The target was a TRASH domain-containing protein from Deferribacterales, possibly just one domain of it.

Target sequence: MLKFLITGLLIYLAFTLFRKKKVESEQKEISDSVDLVKDEICGTYVEITSPYKVKYYDKIYYFCSKECMDKFIESKKNN

Starting antibody Fv, with the heavy chain (HC) and light chain (LC) each numbered sequentially: VH: EVKLVESGGDLVKPGGSLKLSCAASGFTFSDYWMSWVRQTPDKRLEWVATINDDGSYTYYPDSVKGRFTISRDNAKNTLYLQIDSLKSEDTAIYFCARVQDGLYMDYWGQGTSVTVSS VL: DIVMTQSPATLSVTPGDRVSLSCRASQTITILLHWYQQKSHESPRLLIKFAKTLESGIPSRFSGSGSGSDFTLSINSVEPEDVGVYYCQNARGPVITFGGGTKLEIK

None of these binders was made or tested, so all structures and binding effects are computed predictions.

The first mutant was HC Y104F, and its predicted binding strength seemed level with the parent sequence. In CDR-H3, Y104 only grazed the target's E26, and F104 made no consistent contact, so the hydroxyl apparently contributed little. The change was not kept.

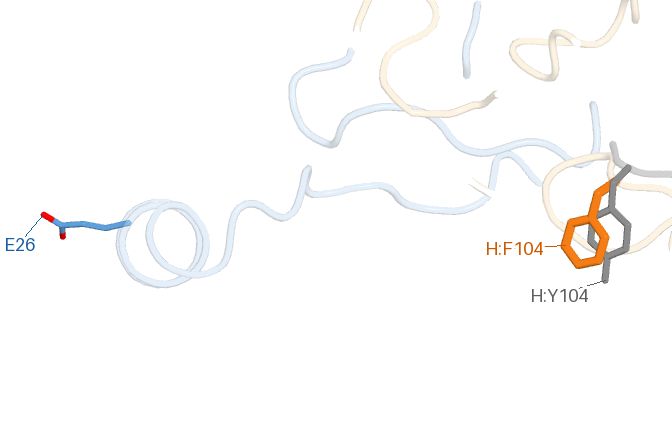
HC Y104F beside target E26, with the old side chain in gray, the new one in orange and target residues in blue. Throughout, dashed lines are the polar contacts of just the one model drawn; the discussion ignores those that don't recur across predictions.

So here was the deal with HC Y104N, LC L32R and LC R92G together: the mutant was predicted to bind worse. L32 in CDR-L1 had rested against target Y45, and R92 in CDR-L3 had formed a salt bridge with target E47. Putting a charge at a hydrophobic contact or removing the bridge could each have hurt, but the mutant could not be placed reliably and no change could be singled out. All were dropped.

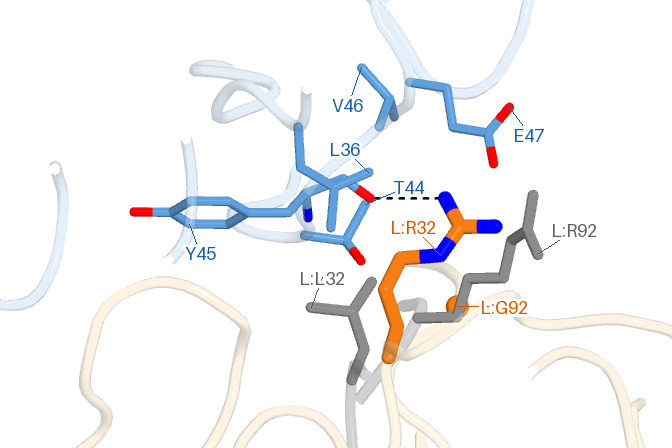
LC L32R and R92G with target L36, T44, Y45, V46 and E47.

HC L103Y, in CDR-H3, was a probable impairment in the prediction. The leucine had lain against target G43 and T44, while the tyrosine mutant had no dependable binding geometry. A long, rigid ring may not have fitted so near the target backbone, and leucine stayed.

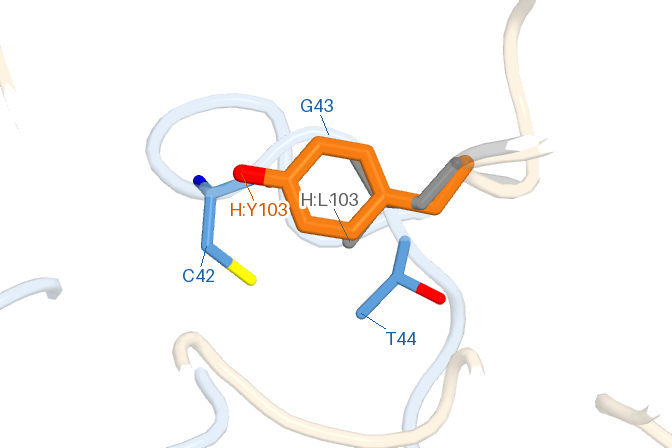
HC L103Y laid onto the parent's pose, with target C42, G43 and T44.

With HC D31Q and HC D101W, the modelled hold on the target tightened. Position 31 in CDR-H1 made no lasting contact either way. In CDR-H3, D101 had a hydrogen bond to target Q27 and a salt bridge to K38, whereas W101 lay across K38, E40 and G43. An indole can cover the aliphatic stems of charged residues, which plausibly outweighed the lost polar bonds, though neither change was tried alone. The pair went into the parent sequence.

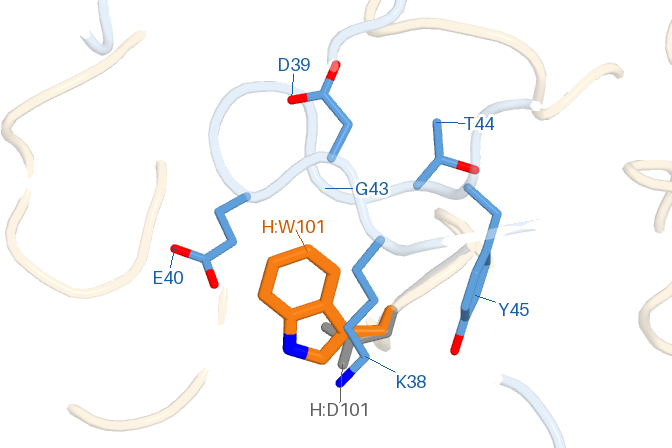
HC D101W with target K38, E40, G43 and Y45, the old binder laid onto the new pose.

The predicted effect of HC G102Y on binding, judged against that new parent, was a large reduction. G102 in CDR-H3 had shared a backbone-to-backbone hydrogen bond with target G43, and the mutant's placement was uncertain. Such a close approach probably left no room for a side chain this large, so glycine stayed.

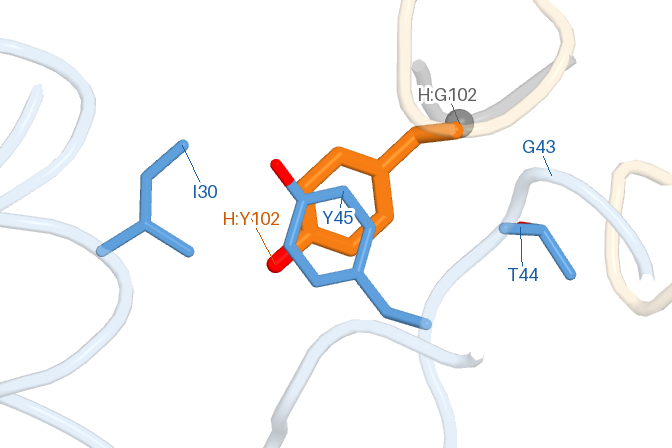
HC G102Y laid onto the parent's pose, with target I30, G43, T44 and Y45.

For HC G102P with LC A51V, computed binding strength seemed far lower than the parent's, again without a trustworthy pose. A51 in CDR-L2 had no regular target contact. Proline lacks an amide hydrogen and restricts the backbone, so it could have disrupted the pairing with target G43, although the valine could not be ruled out. Neither was kept.

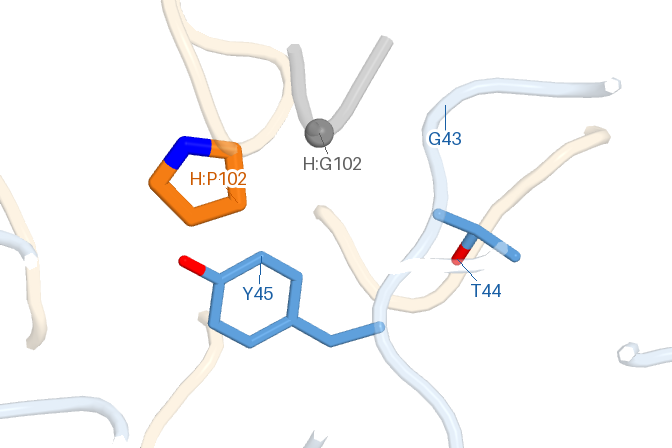
HC G102P with target G43, T44 and Y45.

Next came HC W33R in CDR-H1, which was predicted to bind better. Tryptophan had simply leaned on target C42 and G43. Arginine kept that contact and added hydrogen bonds to the backbone of E40, I41 and C42, suggesting that this loop offered carbonyls to a suitable donor. Nearby, HC Y59 traded its hydrogen bond to the target's I41 backbone for contact with C42 and E67, and the HC T58 backbone bonded to target K71. R33 was carried forward.

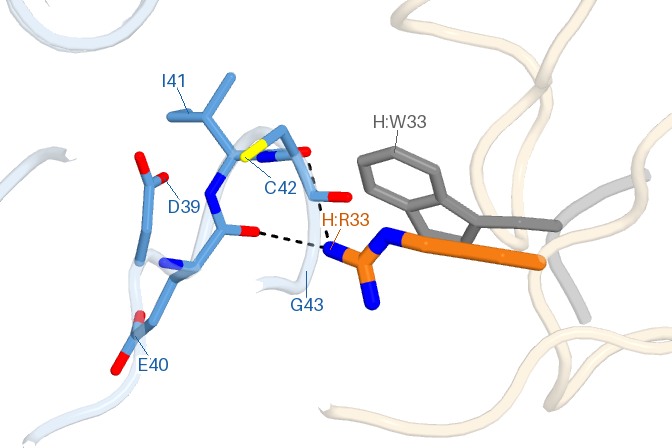
HC W33R with the target stretch from D39 to G43.

HC Y59F, in CDR-H2, came out as a probable improvement in the model. Tyrosine had sat against target C42, E67, C68 and K71, and phenylalanine held these while also reaching I41. Without the hydroxyl, the ring likely settled more easily between the target's loop and helix. F59 joined the parent sequence.

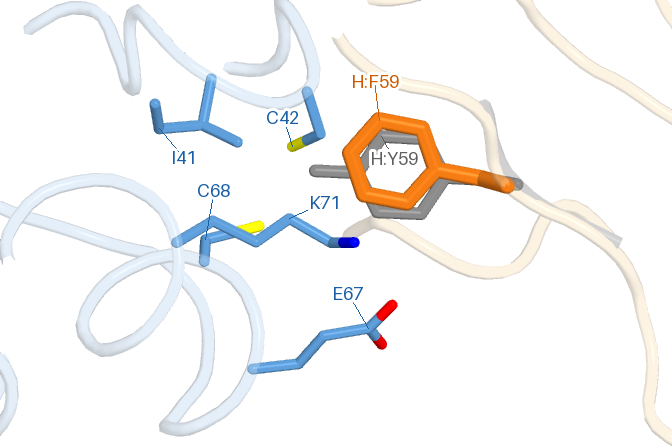
HC Y59F with target I41, C42, E67, C68 and K71.

With HC Y57F, F59Y and W101S, the predicted grip loosened sharply. Position 57 in CDR-H2 lost its hydrogen bond to target S75, and position 59 lost I41. S101 hydrogen-bonded to target K38 and still touched Y45, but left E40 and G43 uncovered. F59Y reversed an earlier gain, and the smaller side chain at 101 plausibly added to the cost. The set was discarded.

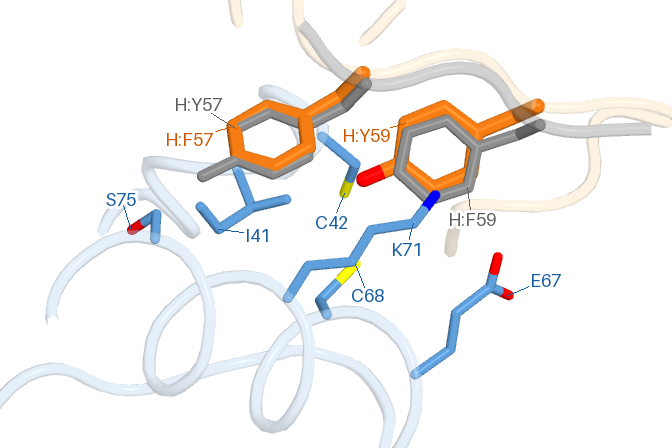
HC F59Y and Y57F with target I41, C42, E67, C68, K71 and S75.

The computed effect of HC F59H was a reduction in binding. Histidine kept target I41, C42 and K71, even hydrogen-bonding to the lysine, but let go of E67 and C68. Elsewhere HC Y57 gained packing with target S75, and LC I31 lost target V34. The smaller, more polar ring seemed a poorer match for this patch, so F59 remained.

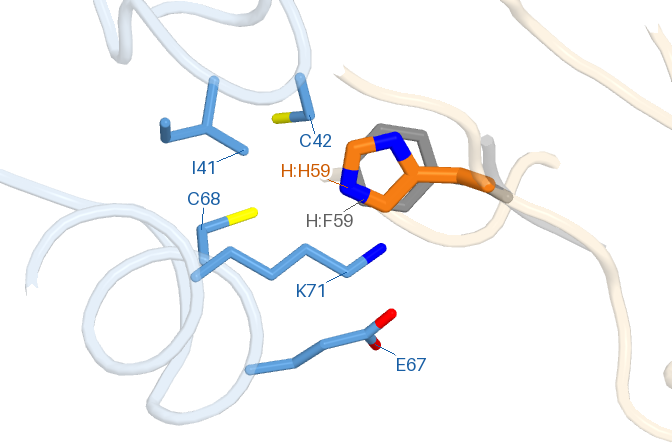
HC F59H with target I41, C42, E67, C68 and K71.

Predicted binding for HC F59Y with LC L32I and LC F50I seemed lower than the parent's. Y59 touched only target C42. I32 added target L36 to its Y45 contact, while I50 in CDR-L2 kept Y45 but lost I30. The HC Y57 bond to target S75 and the LC P94 contact with target C68 also disappeared. With losses on both chains, the blame could not be apportioned, and nothing was kept.

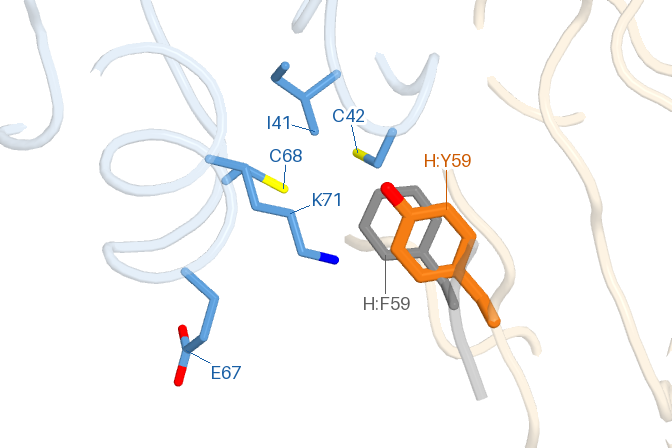
HC F59Y with target I41, C42, E67, C68 and K71.

Here was the story with HC R33Y: it was expected to bind about the same. Tyrosine still hydrogen-bonded to the backbone of target E40 and I41, losing the bond to C42 but adding packing against I41. HC W101 picked up target Q27, while HC F59 lost target E67 and C68. Hydrogen bonding to the loop thus appeared to matter more than positive charge. The parent kept arginine.

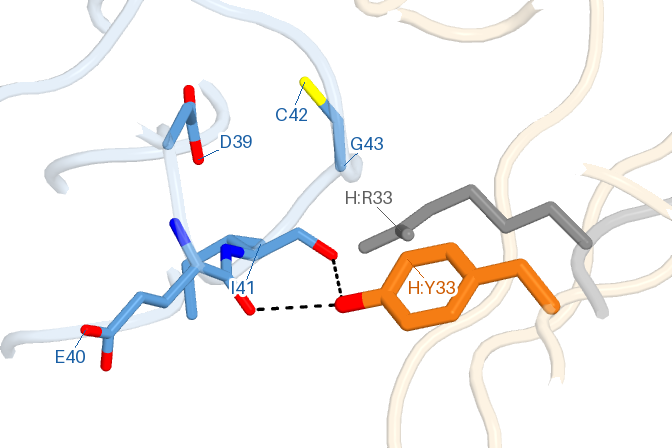
HC R33Y with target D39, E40, I41, C42 and G43.

HC Y57W was modelled as a probable wash. Both rings lay against target I41 and K71, and tryptophan replaced the hydrogen bond to S75 with plain surface contact. The two interactions may have been worth about the same, and tyrosine stayed.

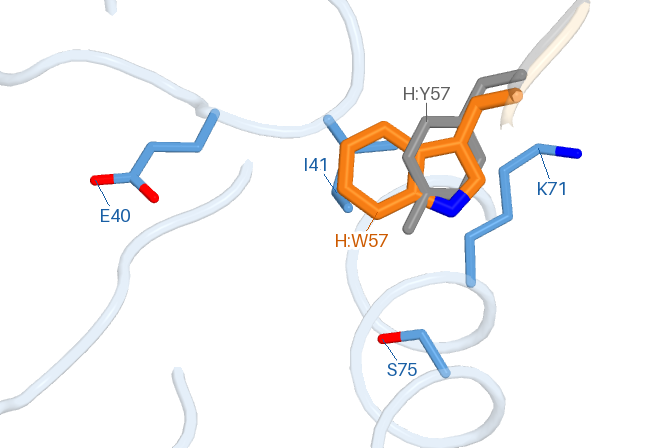
HC Y57W with target E40, I41, K71 and S75.

With HC S30D, Q100E and Y104F, the computed hold tightened. In CDR-H1, S30 had made no stable contact, but D30 touched and hydrogen-bonded to target Y12. In CDR-H3, Q100 had only brushed target G43, whereas E100 formed a salt bridge with R19, and F104 now met E26. HC T28 also reached target Y12 and F15, and HC Q31 bonded to Y12, although LC I31 lost target V34. Since Y104F alone had been neutral in an earlier background, the acidic residues engaging the target's N-terminal helix were the likelier cause. All three were carried forward.

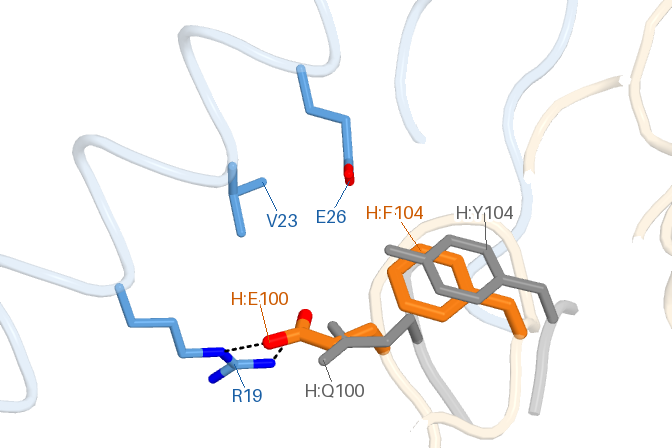
HC Q100E and Y104F with target R19, V23 and E26.

The predicted effect of HC F59W with LC L32F was a large reduction. W59 lost target C68, while F32 kept target Y45 and added L36. Hydrogen bonds appeared from HC Y32, T58 and W101 to target R19, K71 and E26, respectively. However, HC R33 lost its bond to target E40, HC W101 came off target K38, and HC Q31 stopped leaning on target Y12. The bulkier rings may have shifted the whole binder, though their effects could not be separated. Both were dropped.

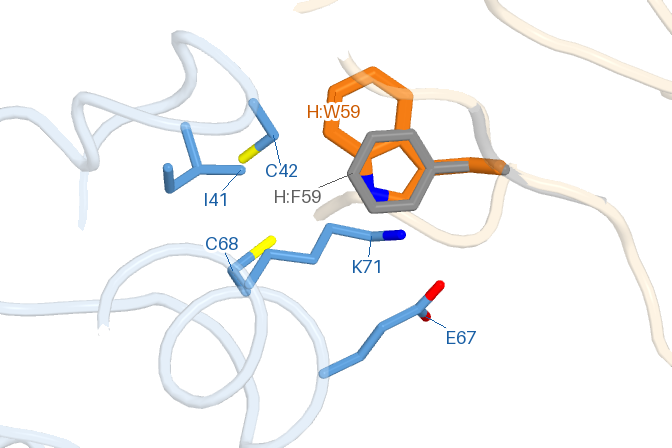
HC F59W with target I41, C42, E67, C68 and K71.

The best design overall carried HC S30D, D31Q, W33R, Y59F, Q100E, D101W and Y104F with an unchanged LC. It had a confidently modelled interface and was predicted to bind far better than the starting antibody.

Final sequence: VH: EVKLVESGGDLVKPGGSLKLSCAASGFTFDQYRMSWVRQTPDKRLEWVATINDDGSYTFYPDSVKGRFTISRDNAKNTLYLQIDSLKSEDTAIYFCARVEWGLFMDYWGQGTSVTVSS VL: DIVMTQSPATLSVTPGDRVSLSCRASQTITILLHWYQQKSHESPRLLIKFAKTLESGIPSRFSGSGSGSDFTLSINSVEPEDVGVYYCQNARGPVITFGGGTKLEIK

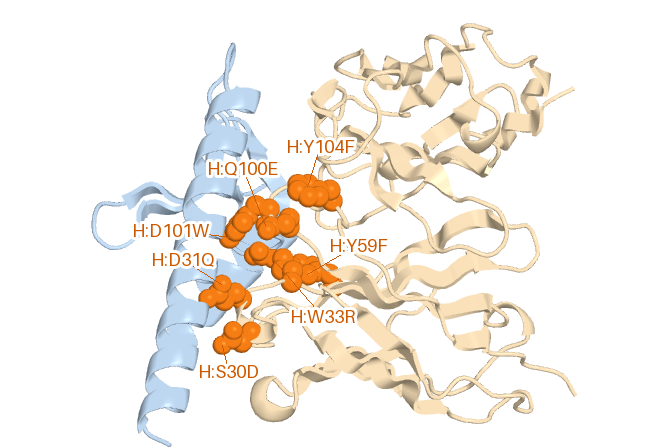
The final complex, with the target in pale blue, the binder in pale orange and side chains that differ from the start as orange spheres.

The predictions favored a close fit around the target stretch from K38 to Y45. That meant glycine at HC 102 for backbone pairing, leucine rather than tyrosine at HC 103, and arginine or tyrosine at HC 33 to hydrogen-bond with the loop backbone. The better designs also had a broad tryptophan at HC 101. Phenylalanine was preferred at HC 59, between target I41, C42 and the helix carrying C68 and K71, while HC 57 accepted tyrosine or tryptophan. Acidic residues at HC 30 and 100, judged only as part of a group, extended the interface to target Y12 and R19.

On the LC, the favored design retained L32 and F50 against target Y45, and every combination that altered them fared worse. The predictions also argued against replacing HC G102 with tyrosine or proline, and against a more polar ring at HC 59.